# Designing an antibody Fv against a PRD domain-containing protein

The target was a PRD domain-containing protein from Enterobacterales.

Target sequence: MAFIRTLLEGRNITPNAVQEQMLTSHVRAMAHRSLTGEPLPEVEESLFEEISADSLEMAKAVVEQFGNLPVEEAWLLSVHFEVAKDNL

Starting Fv, numbered sequentially along each chain: VH: EVQLVQSGAEVKKPGESLKISCKGSGYTFTSYNLHWVRQAPGQRLEWMGSIRVKTGETAYNQKFKDRFVFSLDTSVSTAYLQISSLKAEDTAVYYCARKHLLGLAYWGQGTTVTVSS VL: DIQMTQSPSSVSASVGDRVTITCSASQGIYQFVNWYQQKPGKAPKLLIYHAAILHSGVPSRFSGSGSGTDFTLTISSLQPEDFATYYCQYFGSKVSTFGGGTKLEIK

None of these binders was made or assayed, so all structures and binding effects are predictions.

## CDR-H3 and its surroundings

VH L101->Y + VL Y30->W, placed in the starting sequence, was predicted to be unfavorable to binding. In CDR-H3, leucine had made a backbone hydrogen bond to target E50 and rested against V79 and E82. Tyrosine lost the bond and shifted toward target V83, perhaps because of its bulk. The CDR-L1 tryptophan merely kept the old contacts with target L40, P41 and L76.

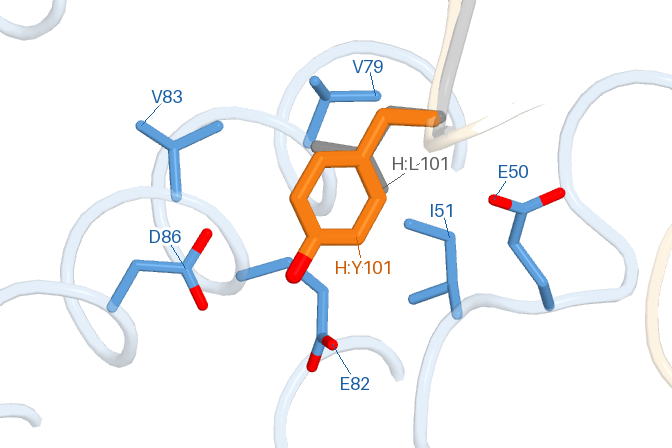
VH L101->Y near target E50, V79, E82 and V83, with the old side chain gray, the new one orange and target residues blue. The close-ups each come from a single predicted structure, whose polar contacts are dashed; some don't hold up in repeat predictions, and the text doesn't count them.

When the binder carried VH R52->T + VH L101->Q, its predicted affinity fell. Short, neutral threonine could not reproduce the CDR-H2 arginine's salt bridge to target E49. Glutamine kept the backbone bond to target E50 but gave up the hydrophobic contact with V79.

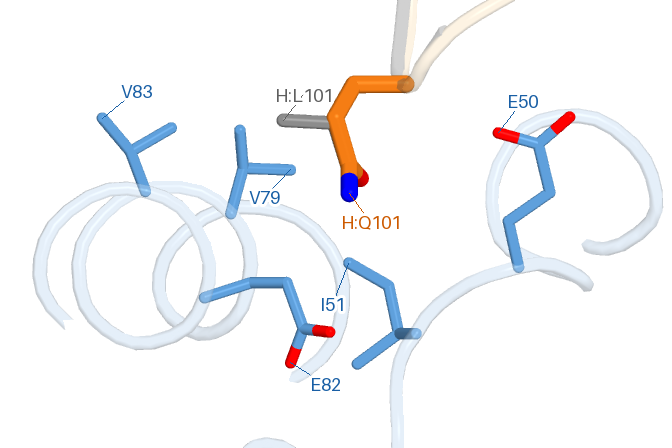
VH L101->Q near target E50, V79 and E82.

## The light-chain loops

Checked in silico, VL I53->F + VL L54->G looked like an upgrade, and it became the parent sequence. In CDR-L2, isoleucine had touched target M22 and H80, and the broader ring also reached Q19 and V83. Glycine surrendered leucine's contacts with target V18 and M22, while VL Y30 gained a hydrogen bond to target H26. The wider coverage of these helical residues plausibly outweighed the loss.

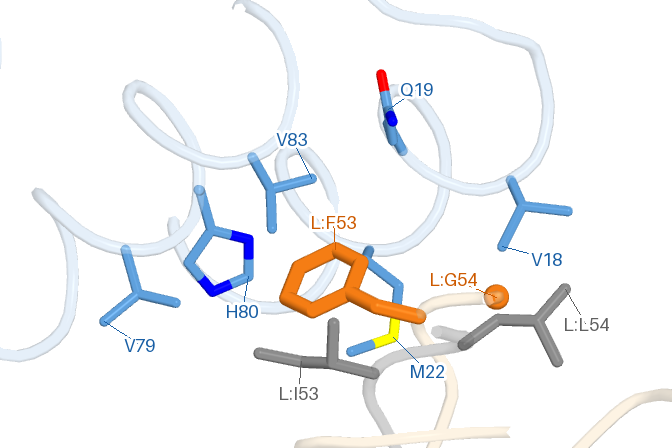
VL I53->F + VL L54->G near target V18, Q19, M22, H80 and V83.

VH N33->D + VH L101->P appeared unfavorable to modelled binding. The CDR-H1 asparagine had hydrogen-bonded to target E49. Aspartate made a backbone bond to target E50 instead, but brought like charges together. Proline, which has no backbone NH, lost leucine's bond to target E50 and its contacts with E82 and V83.

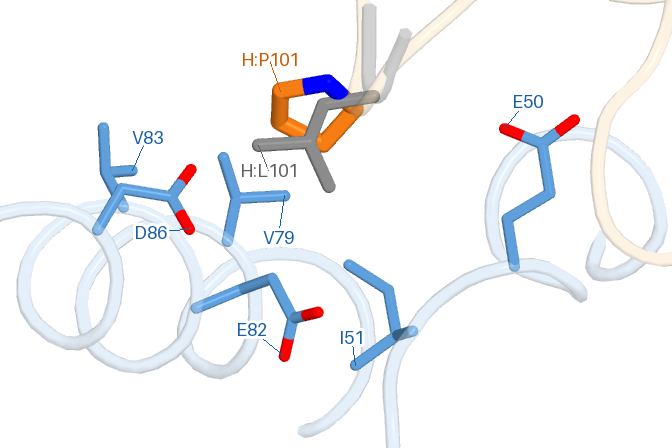
VH L101->P near target E50, V79, E82 and V83.

With VL F91->G + VL S93->H, expected affinity dropped. Both original CDR-L3 residues had leaned on target L47, and serine had hydrogen-bonded to target E44. Their replacements only grazed this surface, probably leaving the leucine less buried. The salt bridge from VH K99 to target E50 also disappeared.

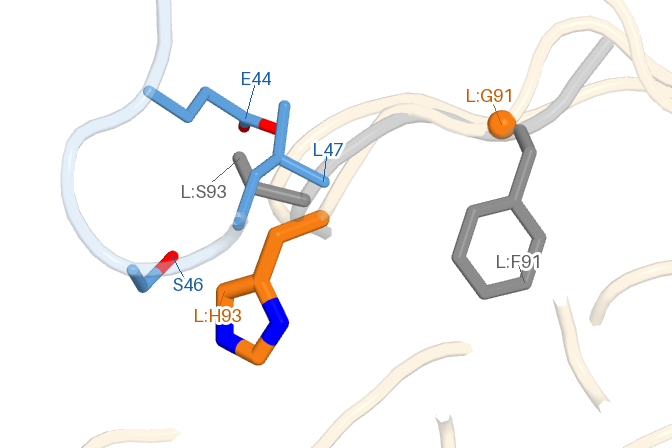
VL F91->G + VL S93->H near target E44, S46 and L47.

VL Y30->W + VL F53->N came out of the calculation as a downgrade. Tryptophan lay against target R33, L40 and P41, without tyrosine's bond to H26. Small, polar asparagine only brushed target M22, abandoning the patch that phenylalanine had covered.

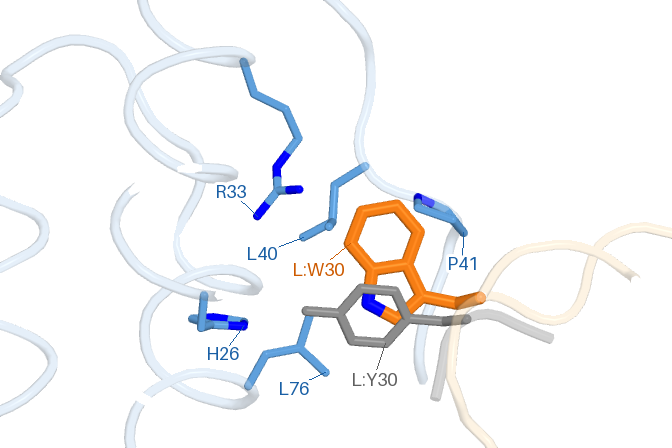
VL Y30->W near target H26, R33, L40, P41 and L76.

In the parent sequence, VL Y30->M + VL A52->G was predicted to favor binding, and both replacements were carried forward. Methionine kept target P41 and exchanged H26 and L76 for V43, while glycine loosened alanine's contact with target M22. A flexible, nonpolar side chain may suit this target loop, but the contacts do not clearly explain the gain.

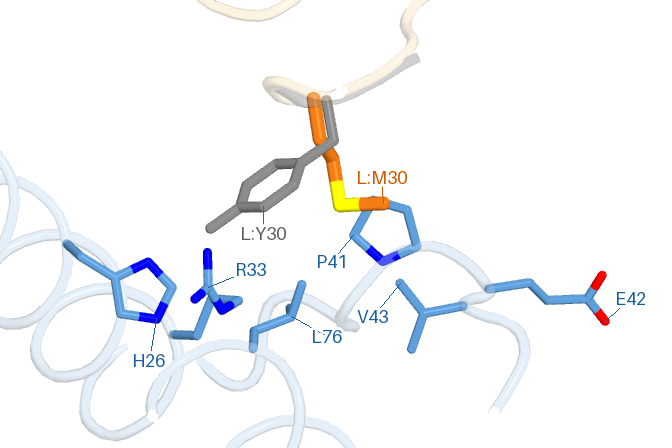
VL Y30->M near target H26, P41, V43 and L76.

Once the binder carried VL F53->L + VL S93->G, its predicted affinity fell sharply. Leucine held target M22 and V83 but missed Q19 and H80, suggesting that hydrophobicity alone was not enough. Glycine lost most of serine's contact with target E44 and L47, and VL M30 and VL F32 slipped off target V43.

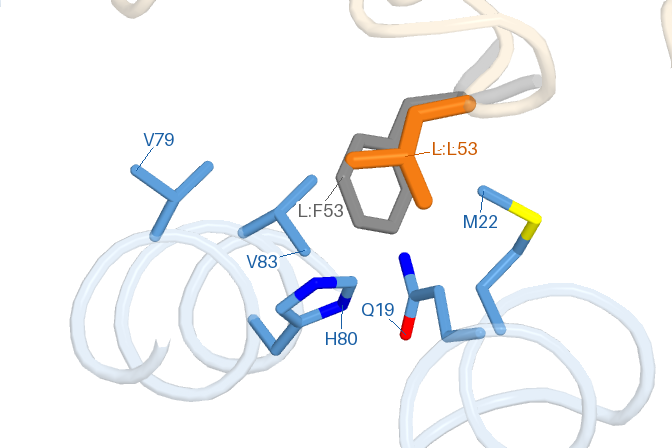
VL F53->L near target Q19, M22, H80 and V83.

Modelling marked VL M30->T + VL S93->K as a large downgrade. Lysine formed a salt bridge with target E42 but left L47, and threonine kept target P41 but not V43. VL F91 also lost target L47, and VH L102 lost target V79. The new charge pair apparently could not repay so much lost hydrophobic contact.

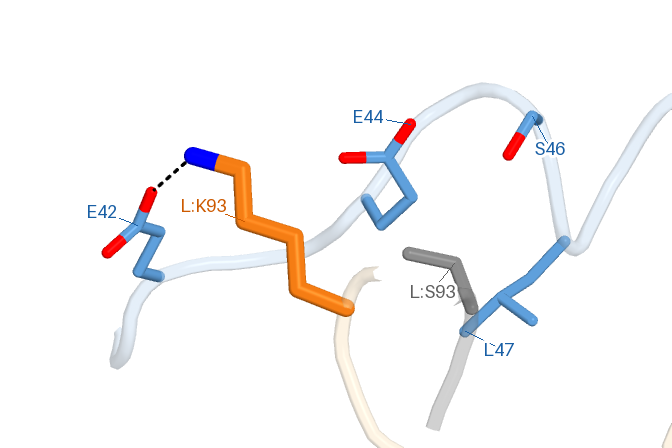
VL S93->K near target E42, E44 and L47.

## The hydrophobic center and its edges

VH H100->S + VH L101->P seemed strongly unfavorable to computed binding. Histidine had only skimmed target E50 and D86, so serine had little to lose directly. Proline again gave up the backbone bond to target E50 and the contact with E82. VH L102 and VL F91 both left target L47, suggesting a disturbance beyond the replaced residues.

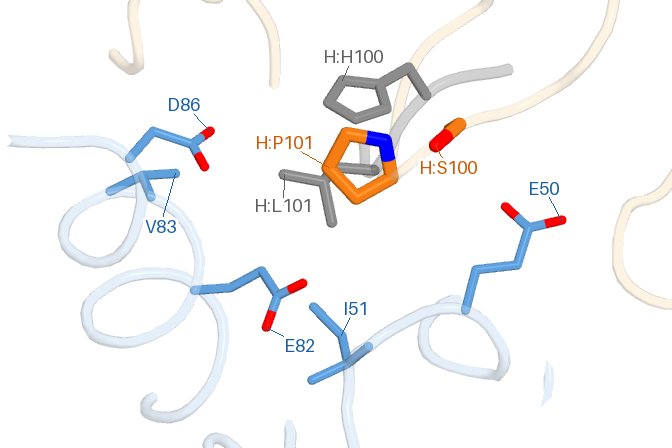
VH H100->S + VH L101->P near target E50, E82 and D86.

With VH Y32->I + VL G92->S, predicted affinity held about steady, and the parent sequence stayed. Isoleucine lost the CDR-H1 tyrosine's contact with target E50. Serine added a hydrogen bond to target E44 where glycine had hardly engaged the target, and VL S93 gained bonds to target E44 and S46. Gains and losses may have cancelled.

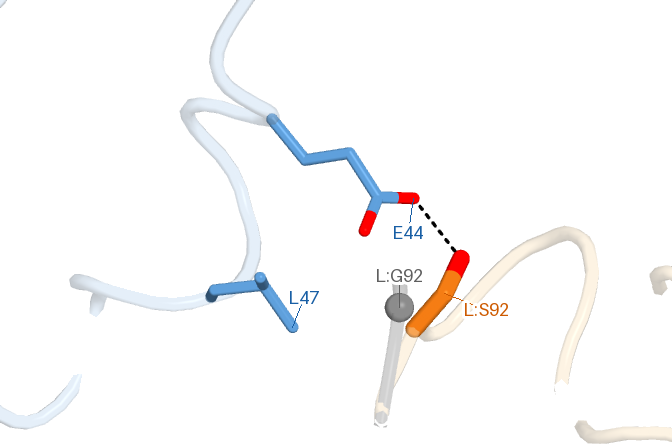
VL G92->S near target E44 and L47.

In silico, VH L102->M + VL F53->V looked much worse for binding. Methionine preserved leucine's contacts with target L47 and V79 and added F48. Valine, however, lost target Q19 and H80, which made it the likelier cause, although the pairing prevented a firm assignment.

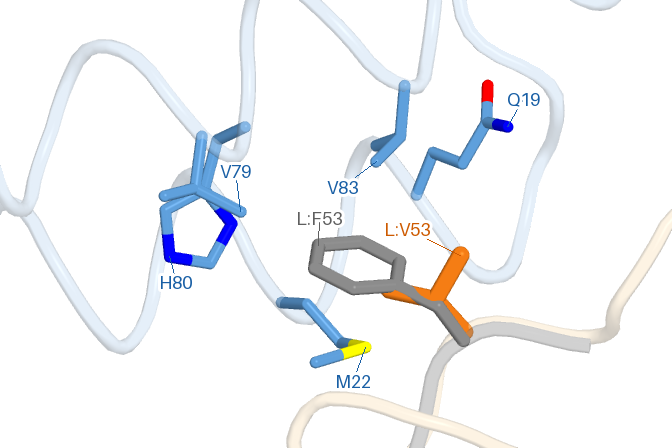
VL F53->V near target Q19, M22, H80 and V83.

VL M30->Y + VL F53->I, which restored the starting residues at both positions, was predicted to be highly unfavorable to binding. Tyrosine traded target V43 for L76 without regaining its bond to H26. Isoleucine retained only target V83 from the ring's footprint.

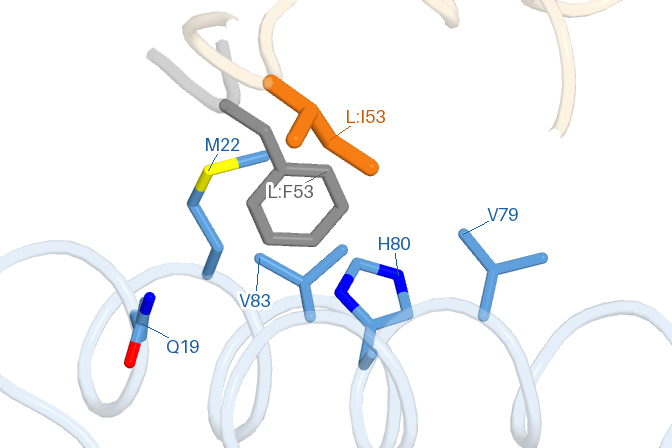
VL F53->I near target Q19, M22, H80 and V83.

## The acidic loop and the helical patch

When the binder carried VH Y32->R + VL K94->S, its expected affinity was essentially unchanged, and neither replacement was kept. Arginine lay against target E50 as tyrosine had, without forming a salt bridge. Serine turned lysine's glancing contact with target E44 into a hydrogen bond, and VL S93 gained bonds too. Such bonds may earn little because they compete with water.

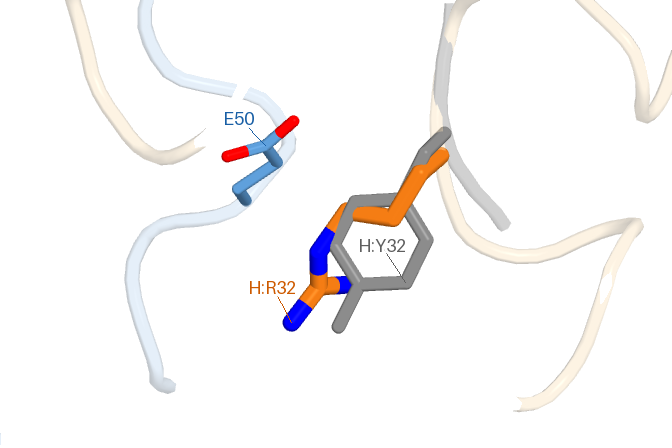
VH Y32->R beside target E50.

The computed verdict on VH Y32->H + VL F53->I was a downgrade. Histidine converted tyrosine's contact with target E50 into a hydrogen bond. Isoleucine again missed target Q19 and H80, and VL F32 lost target V43, which together probably outweighed that bond.

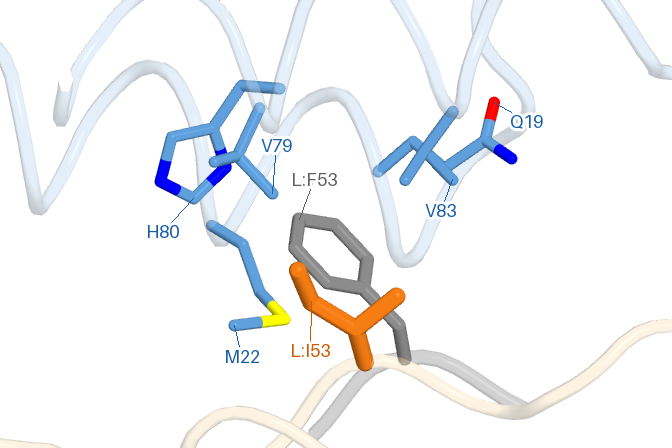
VL F53->I beside target Q19, M22, V79, H80 and V83.

VH Y32->R + VH K99->R appeared favorable to predicted binding and became the new parent sequence. In CDR-H3, lysine had bonded to the backbone of target L47 and formed a salt bridge with E50. Arginine kept both and also bridged to target E49, as its broad guanidinium group allows. VH R32 now formed a salt bridge with target E50 too. Its earlier appearance in a neutral mutant suggested that VH R99 mattered, alone or in combination.

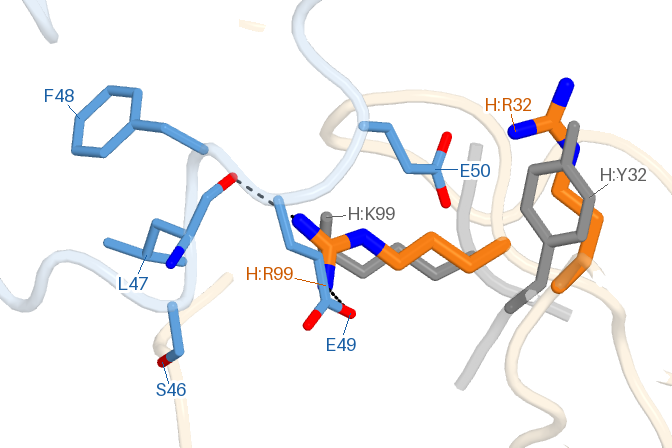
VH Y32->R + VH K99->R near target L47, E49 and E50.

With VL F53->I + VL S93->A, modelled affinity declined. Alanine preserved serine's contacts with target E44 and L47, whereas isoleucine once more lost target Q19 and H80. The missing ring was therefore the more likely explanation.

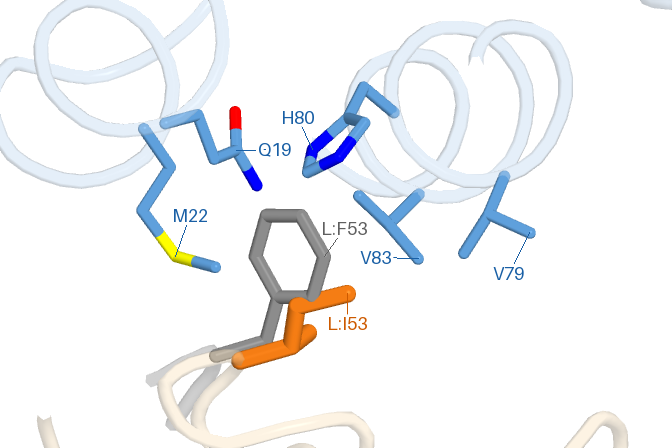
VL F53->I against target Q19, M22, H80 and V83.

Checked in silico, VH R99->Y + VL G52->L looked like a severe downgrade. Tyrosine kept the bond to the target L47 backbone but, being uncharged, lost the salt bridges to E49 and E50. Leucine made firmer contact with target M22 than glycine had, yet VL F53 lost target Q19, possibly through crowding.

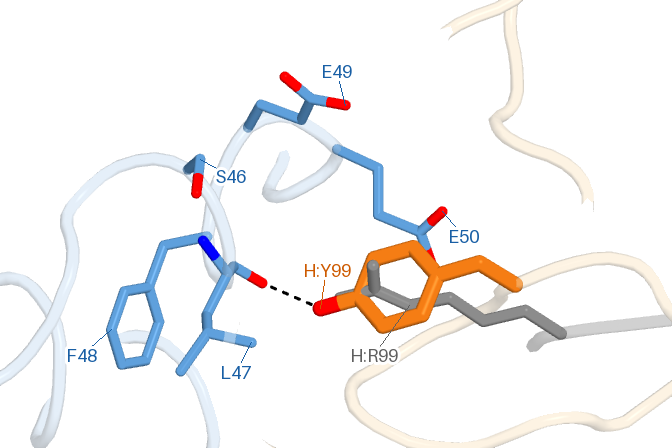
VH R99->Y near target L47, E49 and E50.

## The whole interface

The best design combined VH Y32->R + VH K99->R + VL Y30->M + VL A52->G + VL I53->F + VL L54->G. It was predicted to bind far better than the starting Fv, and its interface was modelled with confidence.

Final sequence: VH: EVQLVQSGAEVKKPGESLKISCKGSGYTFTSRNLHWVRQAPGQRLEWMGSIRVKTGETAYNQKFKDRFVFSLDTSVSTAYLQISSLKAEDTAVYYCARRHLLGLAYWGQGTTVTVSS VL: DIQMTQSPSSVSASVGDRVTITCSASQGIMQFVNWYQQKPGKAPKLLIYHAGFGHSGVPSRFSGSGSGTDFTLTISSLQPEDFATYYCQYFGSKVSTFGGGTKLEIK

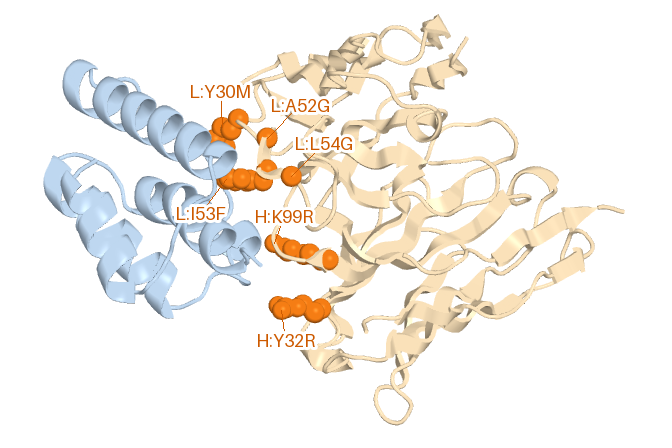
The final complex, with the target pale blue, the binder pale orange and side chains that differ from the start as orange spheres.

Every mutant paired replacements, so preferences at single positions remain inferences. The predictions favored positive charge facing target E49 and E50, supplied by arginines at VH 32, 52 and 99, with VH N33 as a neutral hydrogen-bond partner. They favored phenylalanine at VL 53, spanning target Q19, M22, H80 and V83, with glycines at VL 52 and 54.

Between those regions, the favored designs covered target V43, L47 and V79 with the nonpolar side chains of VL M30, VL F32, VL F91 and VH L102. They also kept a small serine at VL 93, and leucine at VH 101 with its backbone bond to target E50.

The predictions argued against smaller, nonaromatic residues at VL 53, proline at VH 101, and adding negative or removing positive charge near target E49 and E50. Extra hydrogen bonds around target E44 brought no net predicted benefit, and mutants that loosened contact with target L47 fared poorly.